Biochemist: The target is shikimate kinase from Rhodospirillales.

Target sequence: MADFPAQQVDLKNLKPVVMIGLMGAGKSRIGRELATRLDLPFVDADDEIVEAAGCSISDIFELYGEEAFRDVEKRVIFRLLEDKGTIISTGGGAFMNAEIRQAIADQGISIWLRADLNILVERTGRRSGRPLLENGDPKLILQGLIEERYPVYAEADIVVESQEVPIEDTVDETEKALENFIANELNNE

Starting nanobody: QVQLQESGGGLVQAGGSLRLSCAASGNTFRIHVMGWYRQAPGKERELVASINRNGNTDYADSVKGRFTISRDNAKNTVYLQMNSLKPEDTAVYYCAAVTLLGGLGGNDFRGAYQYWGQGTQVTVSS

Predicted structure:
């Protein structure tokens, strides 16, 4: 049984919860499990972009270019933010857009799933059904992304550490952190 | 969408030095890592050295202490300073760059692409 403050707050009217982080942090896995516990829908923004465009994100870039992709990404996320009581997973680059970041700050609740470099490297290598990077080492890429993005991700409302523990433990921590955030917003404590 | 141009290869005696350059053009703002690979006749292509935007580096064990990778951000150019060259360093050296698509970088590497230069011959005579 979920003992979330939903008994004190109608979660169906809660601002959408937006999961933020790098690949390997567990945004979709944690987001889906959180949504199940709260009895809320889960939406992956990248899947919505693909559906809206009728082609892959790579194809959008190739056929229409970066500006078109970023416009579609922004429009999709703005639309998703209108839906109360949802859990949204975003691509790691979305929060780097200041307009998207501001919209999330105004209309949603952001949760950053933070993970250390070694965890991200291990997880991105573990789940590849494709060569991770053709003969490349993901470490330097991930290291660079951490250094560039974590200062911006730190603007999220909530930070949860994604560690090498059972997924249930991280979902528990995420649920508790969201509960505390909602309680503080209501009480200013 | 990224083009890479190597230069600086050539013939050198063992113990000598060479400096390779690789200039990137096109959508260079998407490049997260650049590096050098090499391929000797009859062997597989192997990583030699790589560098990210922040200057963090990685080297193959066989070149540590002899080779240095560096980056000139203003020129979108990476360099490989090769000192104490050995006949075993003889190979075609390829510049490589890895780009990420903006919106996909955080979910997985499905939008990652690796681009290659044409290669430059380095020959170390004994």
């Amino acid at each position: 049984m979920a003992d979330f403050p939903a008994q004190q707050v109608d979660l169906k009217n809660l601002k959408p919860v937006v999961m933020i982080g790098l690949m390997g942090a567990g945004k979709s896995r944690i987001g889906r499990e959180l949504a199940t516990r709260l009895d809320l829908p889960f939406v992956d923004a990248d899947d919505e972009i693909v559906e809206a465009a009728g082609c892959s994100i790579s194809d959008i870039f190739e056929l229409y270019g970066e500006e078109a992709f970023r416009d579609v990404e922004k429009r999709v996320i703005f639309r998703l933010l209108e839906d109360k009581g949802t859990i949204i997973s975003t691509g790691g680059g979305a929060f780097m857009n200041a307009e998207i970041r501001q919209a999330i700050a105004d209309q949603g609740i952001s949760i950053w799933l933070r993970a250390d470099l070694n965890i991200l490297v291990e997880r991105t290598g573990r789940r590849s059904g494709r060569p991770l990077l053709e003969n490349g080492d993901p470490k330097l890429i991930l290291q660079g992304l951490i250094e560039e993005r974590y200062p911006v991700y730190a603007e999220a409302d909530i930070v949860v550490e994604s560690q090498e523990v059972p997924i249930e433990d991280t979902v528990d921590e995420t649920e508790k952190a969201l509960e505390n955030f909602i309680a503080n917003e209501l009480n200013n404590e | 969408q990224v083009q890479l141009q190597e230069s600086g290869g050539g013939l050198v005696q063992a113990g000598g030095s060479l400096r390779l350059s690789c200039a990137a053009s096109g959508n260079t703002f998407r490049i997260h890592v650049m590096g050098w690979y090499r391929q000797a006749p009859g062997k597989e292509r192997e990583l030699v050295a790589s560098i990210n935007r922040n200057g963090n580096t990685d080297y193959a064990d066989s070149v540590k202490g002899r080779f240095t990778i560096s980056r000139d951000n203003a020129k979108n150019t990476v360099y490989l300073q090769m000192n104490s060259l050995k006949p075993e360093d003889t190979a075609v050296y390829y510049c490589a760059a890895v780009t990420l698509l903006g919106g996909l970088g955080g979910n997985d590497f499905r939008g990652a692409y690796q681009y290659w230069g044409q290669g430059t011959q380095v020959t170390v005579s004994s």

Structural biologist: Every structure and outcome here is a computed prediction, with nothing measured in a lab.

Biochemist: The first trial changes the binder's Val33 to Glu, Asn56 to His and Gly106 to Ile. What happens?

Structural biologist: The modelled interaction gets much weaker, and no reliable pose emerges. Val33 originally rests against the target's Leu140 and Ile141, a greasy patch that probably disfavors a charge. Isoleucine might also crowd the target near Gly92, but the effects can't be separated. The starting design remains our template.

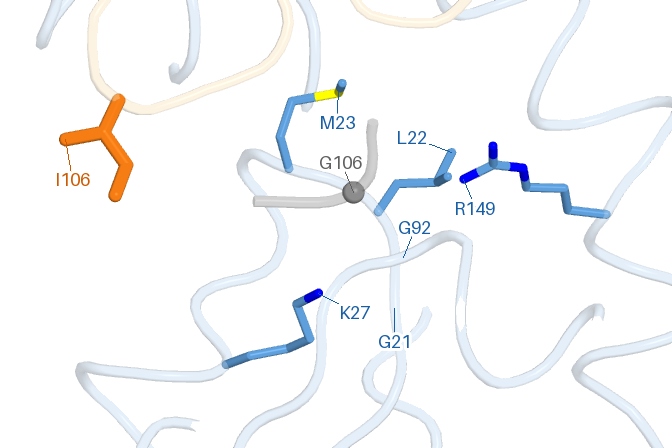
Gly106 to Ile, overlaid on the earlier pose near target Met23, Lys27 and Gly92, with the old residue gray, the new orange and the target's blue. The close-ups each come from a single predicted structure, whose polar contacts are dashed; the text follows the consensus of the predictions, so the two can differ.

Biochemist: What about Phe29 to Gln, Leu104 to Phe and Gly106 to Arg?

Structural biologist: The prediction is essentially unchanged, so the template stays. Arg106 forms salt bridges with the target's Asp44, Asp46 and Asp47, while residue 104 leaves target Ile57 for the surface around Phe61 and Phe69. A long side chain can therefore fit at 106, though the new contacts bring no net gain.

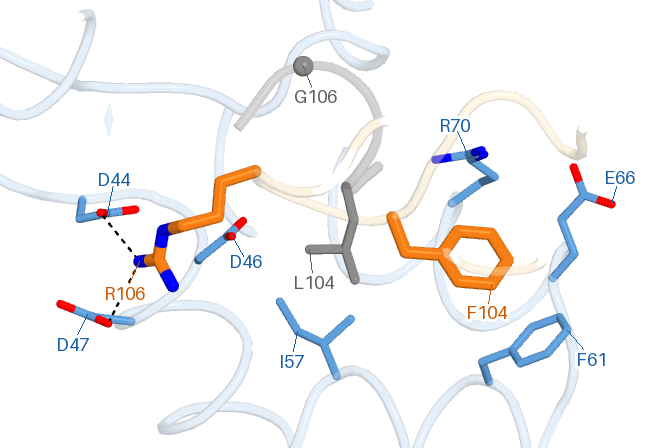
Leu104 to Phe and Gly106 to Arg, with target Asp44, Asp46, Asp47 and Phe61.

Biochemist: And Val98 to Ile, Gly103 to Ser and Asn107 to Asp, all in CDR3?

Structural biologist: This variant outperforms in silico and becomes the template. In a shifted pose, residue 107 trades its hydrogen bond to target Lys27 for bonds to the Gly92 and Gly93 backbone, whose amides plausibly suit a carboxylate. Ser103 bonds to target Glu66, Ile98 stays against target Ile141, and the binder's Arg110 pairs with target Asp46.

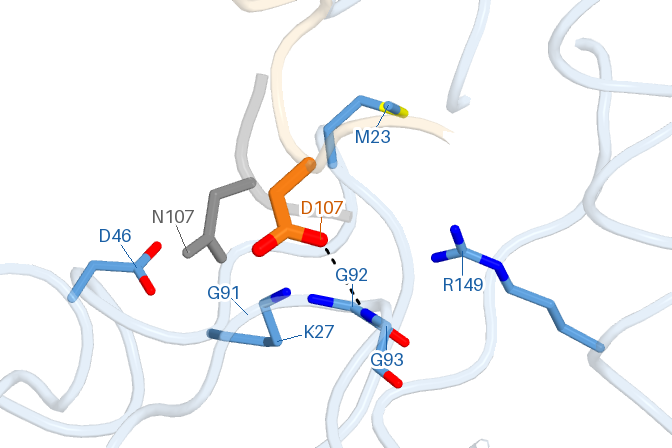
Asn107 to Asp, with target Lys27, Asp46, Gly92 and Gly93.

Biochemist: How do His32 to Gln, Asn54 to Val and Leu104 to Gly fare?

Structural biologist: They come out level in silico and aren't kept. Gln32 meets target Ile141 and Val54 extends its reach to target Glu148, but residue 104 loses its backbone hydrogen bond to target Arg149. Gains and losses may cancel.

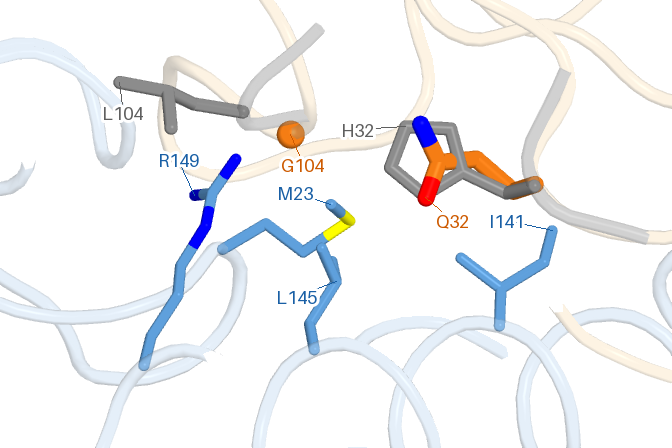
Leu104 to Gly and His32 to Gln, with target Met23, Ile141 and Arg149.

Biochemist: Next come Arg53 to Ser, Gly102 to Ala and Gly105 to Leu.

Structural biologist: The modelled interaction gets weaker. Residue 53, in CDR2, gives up its salt bridge to target Glu148, and CDR3 loses hydrogen bonds to target Glu66 and Arg149. Ala102 now bonds through its backbone to target Arg70 and Leu105 reaches target Ile57, apparently without making up the difference.

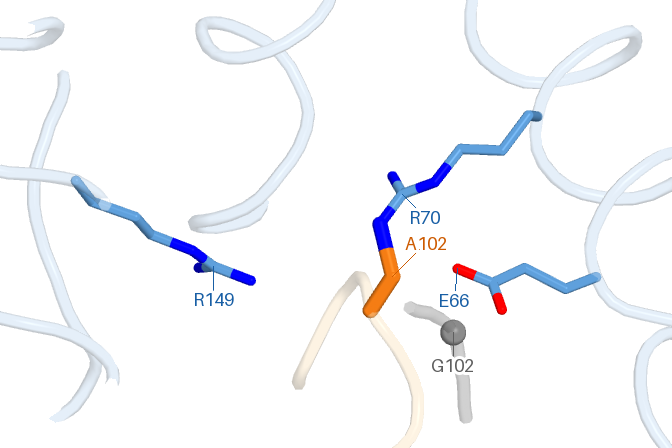
Gly102 to Ala, with target Glu66, Arg70 and Arg149.

Biochemist: What follows from Leu100 to Lys, Leu104 to Phe and Phe109 to Lys?

Structural biologist: The design underperforms badly in silico and can't be placed with confidence. In the template, Leu100 touches target Ile141, and Phe109 nestles among target Met23, Thr124, Pro138, Ile141 and Leu142. Burying charges in this largely nonpolar area is the likely problem, since Phe104 is tolerated in an earlier trial.

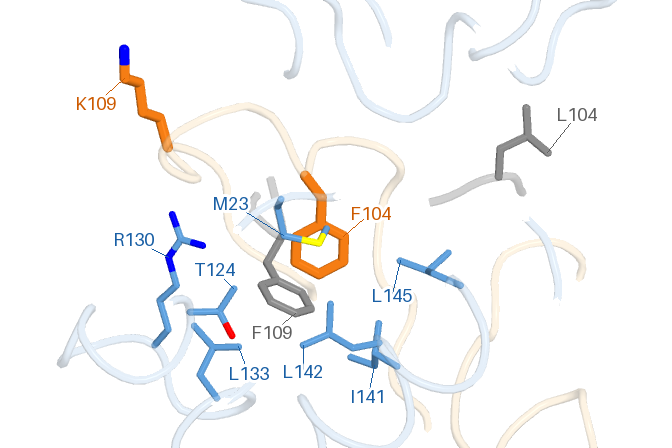
Leu104 to Phe and Phe109 to Lys, overlaid on the earlier pose near target Met23, Ile141 and Leu142.

Biochemist: And Asp107 to Arg, Phe109 to Leu and Ala112 to Thr?

Structural biologist: Here the modelled interaction gets far weaker. Arg107 finds target Asp44 but abandons the glycine backbone. Of the phenylalanine's partners, Leu109 retains only target Thr124, suggesting that it underfills the pocket. Position 112 has little contact either way.

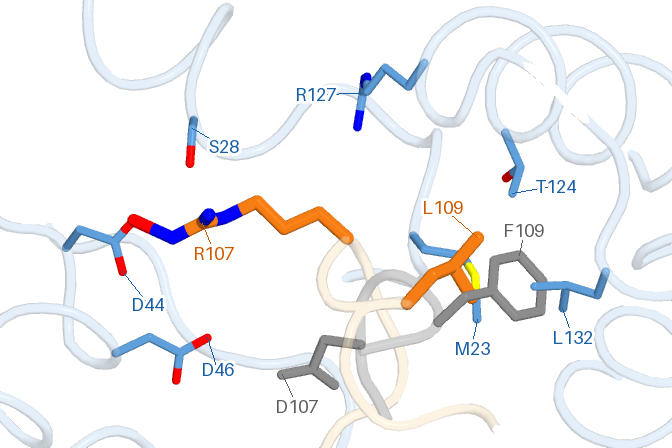
Asp107 to Arg and Phe109 to Leu, with target Met23, Asp44 and Thr124.

Biochemist: In CDR2, what do Arg53 to Asn, Asn56 to Glu and Thr57 to Phe do?

Structural biologist: They underperform the template in silico. Residue 53 loses its salt bridge to target Glu148, and residue 56 its hydrogen bond to target Glu147, while 57 stays peripheral. Removing a positive charge and adding a negative one probably suits this acidic helix poorly.

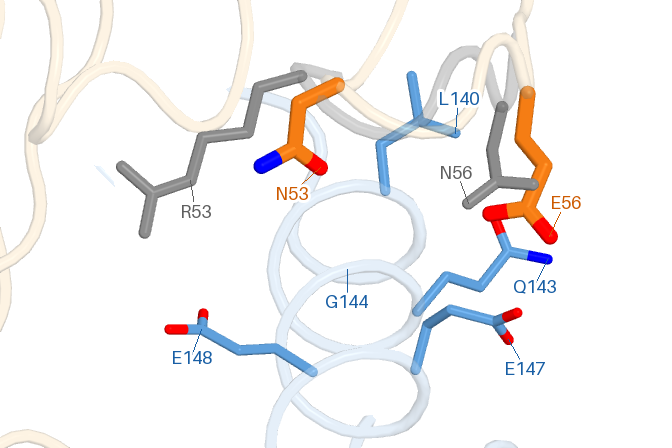
Asn56 to Glu and Arg53 to Asn, with target Gln143, Glu147 and Glu148.

Biochemist: Suppose the mutations are Arg53 to Ser, Asn54 to Lys and Asp58 to Thr.

Structural biologist: Then the modelled interaction gets much weaker, with no dependable pose to inspect. The original residues contact the target's Glu148, Glu147 and Leu140, respectively. A neighboring lysine seems unable to stand in for Arg53, at least in this combination.

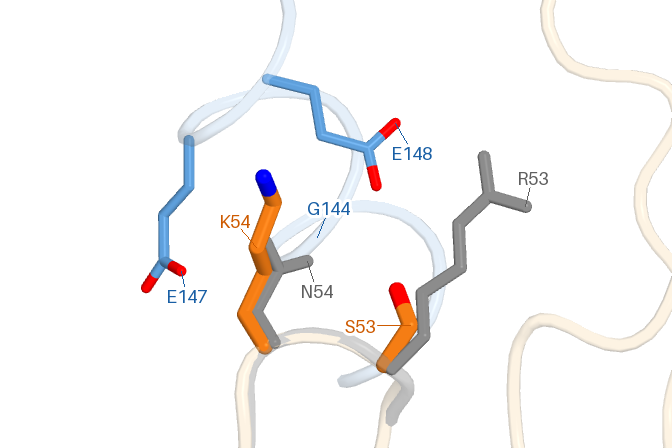
Asn54 to Lys and Arg53 to Ser, overlaid on the earlier pose near target Glu147 and Glu148.

Biochemist: What about Thr57 to Leu, Asp107 to Asn and Tyr113 to Trp?

Structural biologist: That set underperforms by a wide margin in silico. Asn107 lies against target Met23 instead of bonding to Gly92 and Gly93, and the binder's Ser103 lets go of target Glu66. Positions 57 and 113 hardly engage the target, so I suspect the lost aspartate, although indirect effects are possible.

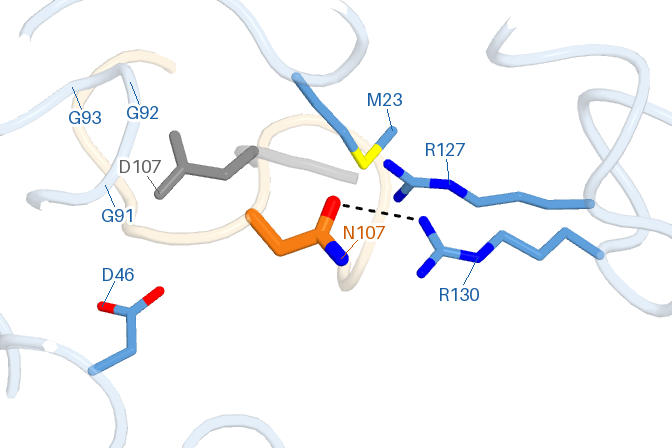
Asp107 to Asn, with target Met23, Gly92 and Gly93.

Biochemist: How about Asn54 to Val, Gly102 to Pro and Arg110 to Ser?

Structural biologist: The modelled interaction gets stronger, and all three enter the template. Where Gly102 only grazes the surface, Pro102 sits against target Phe61, Phe69 and Arg70. Its ring may supply nonpolar contact while stiffening the loop. Val54 adds contact with target Glu148, and the gain comes despite losing Arg110's salt bridge to target Asp46.

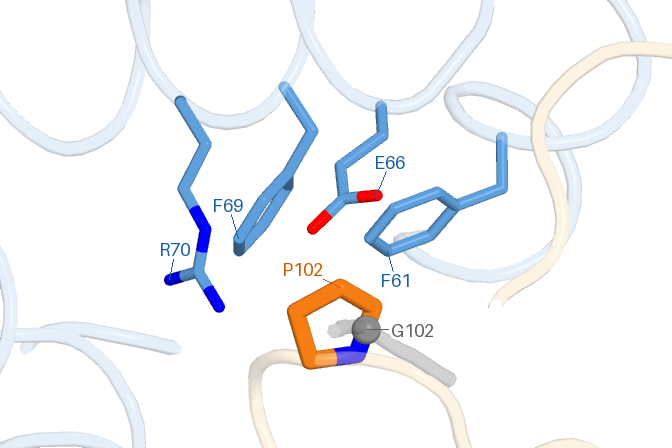
Gly102 to Pro, with target Phe61, Phe69 and Arg70.

Biochemist: Next are Phe29 to His, Arg53 to Tyr and Ile98 to Met.

Structural biologist: In silico, this underperforms the new template. Tyr53 hydrogen-bonds to target Glu148 but can't reproduce the charge pairing, which may matter more. Met98 adds contact with target Gly136, yet the binder's Leu100 comes off target Ile141 as the pose moves. His29 merely brushes target Glu66.

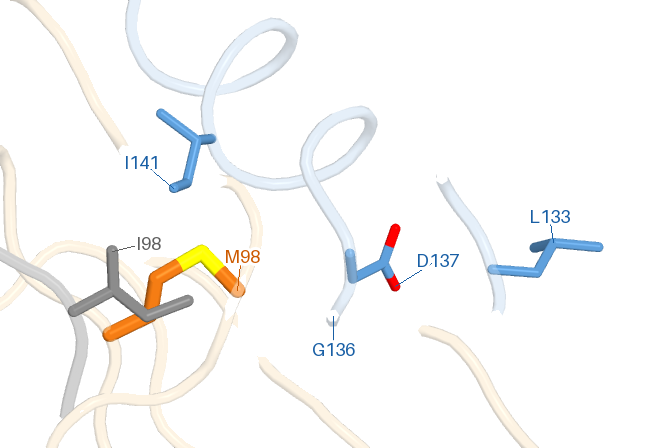
Ile98 to Met, with target Leu133, Gly136 and Ile141.

Biochemist: And Phe29 to Gln, Leu100 to Gln and Phe109 to Trp?

Structural biologist: A weaker modelled interaction results. Gln100 only skims target Ile141 and Leu145, which leucine contacts closely, and Trp109 loses target Pro138 and Leu142. Polarity at 100 and excess bulk at 109 are both plausible causes, while Gln29 scarcely reaches the target.

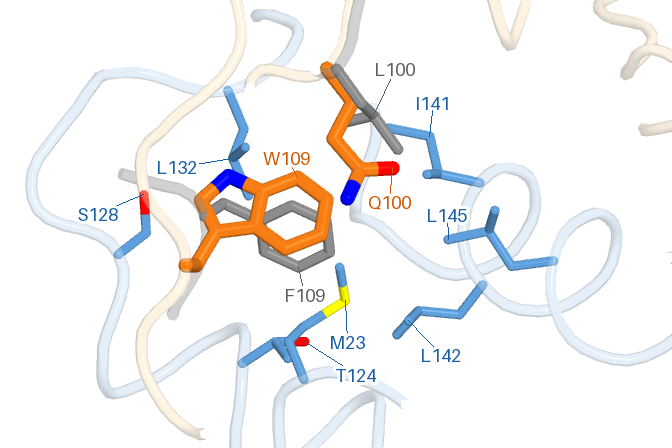
Phe109 to Trp and Leu100 to Gln, with target Met23, Ile141, Leu142 and Leu145.

Biochemist: What happens with Phe29 to Ser, Leu101 to Pro and Leu104 to Gly?

Structural biologist: The variant outperforms in silico and takes over as template. Ser29 gains a hydrogen bond to target Glu66. Residue 104 exchanges contact with target Met23 for a backbone bond to Arg149, and the binder's Ser103 pairs its backbone with target Gly92 and Gly93. Pro101 loses leucine's contacts with target Ser58 and Phe61, but may help shape the loop. Gly104 also appears in a neutral trial, so any benefit may depend on context.

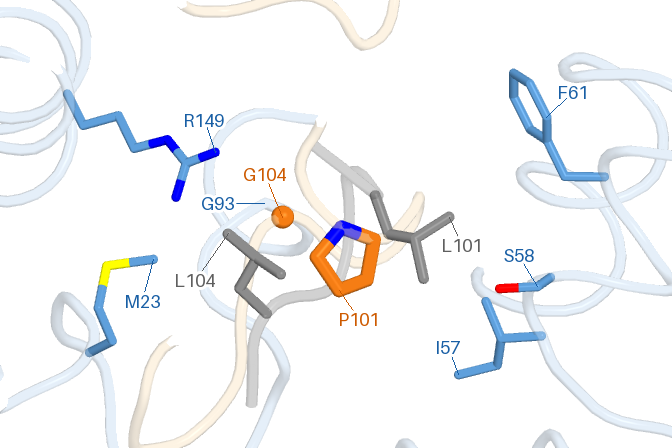
Leu104 to Gly and Leu101 to Pro, with target Met23, Ser58, Phe61 and Arg149.

Biochemist: How do Asn52 to Ile, Gly106 to Tyr and Asp107 to Tyr compare?

Structural biologist: The modelled interaction gets far weaker, leaving no trustworthy pose. In the template, Asn52 hydrogen-bonds to the target's Leu140 backbone, Gly106 to target Lys27, and Asp107 now to target Gly24 and Ser28. Isoleucine has no polar side chain, and adjacent tyrosines probably overcrowd the loop's site.

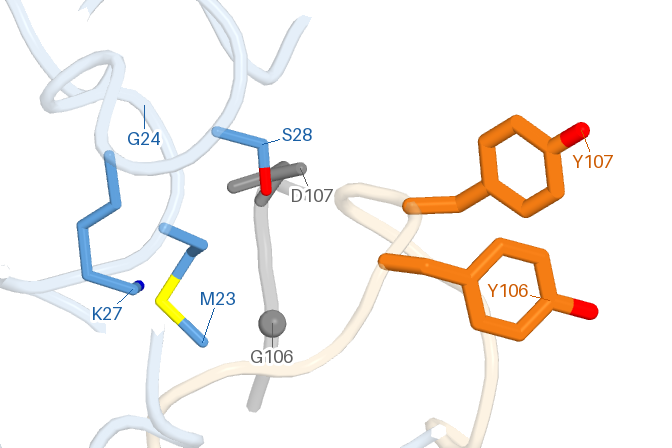
Gly106 to Tyr and Asp107 to Tyr, overlaid on the earlier pose near target Gly24, Lys27 and Ser28.

Biochemist: What of Arg30 to Phe, Leu100 to Trp and Asp108 to Leu?

Structural biologist: They underperform heavily in silico. Residue 30 moves from target Phe61 to Glu66, Trp100 loses target Leu145, and Leu108 finds no lasting partner. Binder glycines 104 to 106 also lose their backbone bonds to target Arg149, Gly92 and Lys27, suggesting that CDR3 no longer seats as well.

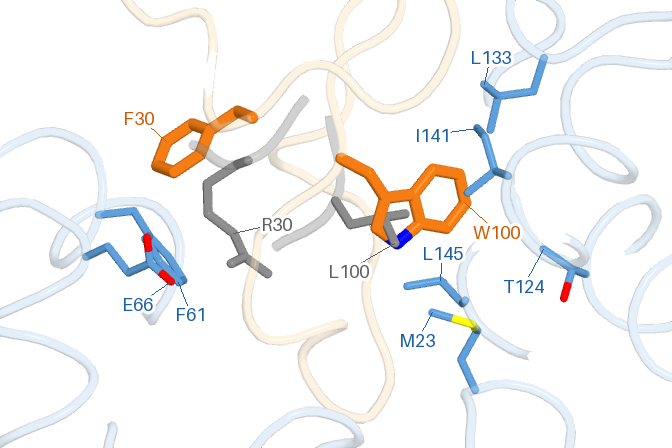
Leu100 to Trp and Arg30 to Phe, with target Phe61, Glu66, Ile141 and Leu145.

Biochemist: And Asn27 to Leu, Ser103 to His and Gly104 to Phe?

Structural biologist: With these, the modelled interaction gets weaker. Binder residue 27 leaves target Phe61. His103 rests on target Ile57 and Phe69 instead of bonding to Asp46, Gly92 and Gly93, and the binder's Phe104 touches target Arg149 without the former hydrogen bond. Bulk seems a poor exchange for this polar network.

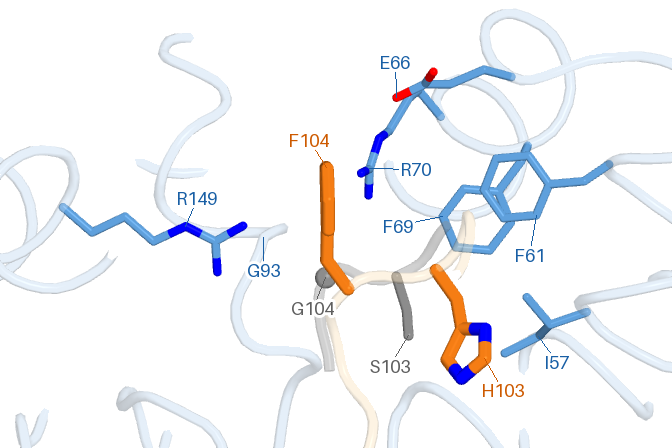
Ser103 to His and Gly104 to Phe, with target Ile57, Phe69, Gly93 and Arg149.

Biochemist: Which design is best overall?

Structural biologist: The one carrying Phe29 to Ser, Asn54 to Val, Val98 to Ile, Leu101 to Pro, Gly102 to Pro, Gly103 to Ser, Leu104 to Gly, Asn107 to Asp and Arg110 to Ser. It far outperforms the start in silico, with a confidently predicted interface.

Final sequence: QVQLQESGGGLVQAGGSLRLSCAASGNTSRIHVMGWYRQAPGKERELVASINRVGNTDYADSVKGRFTISRDNAKNTVYLQMNSLKPEDTAVYYCAAITLPPSGGGDDFSGAYQYWGQGTQVTVSS

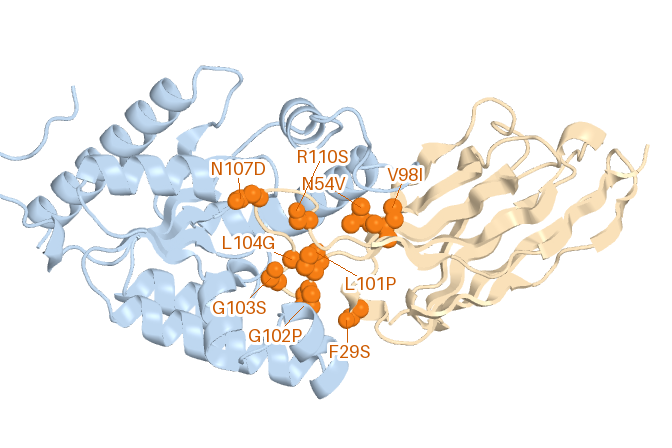
The final complex, with the target pale blue, the binder pale orange and side chains that differ from the start as orange spheres.

Biochemist: So what does this target want from a binder?

Structural biologist: The mutations come in groups, so individual preferences are inferences. The predictions favor a nonpolar core, with the binder's Phe109 in the pocket between target Met23 and Leu142, and binder Val33, Ile98 and Leu100 around target Ile141. In CDR2, they favor a positive Arg53 facing target Glu148, with Asn52 and Asn56 hydrogen-bonding along the same helix.

In CDR3, they favor Pro102 against target Phe61 and Phe69, followed by small residues at 103 to 106 that let the backbone form hydrogen bonds, and then Asp107 beside target Gly24 and Ser28.

They disfavor charged or polar replacements in the core, resizing Phe109, replacing Arg53 or Asp107, and adding bulk to the glycine-rich stretch once its backbone bonds are in place.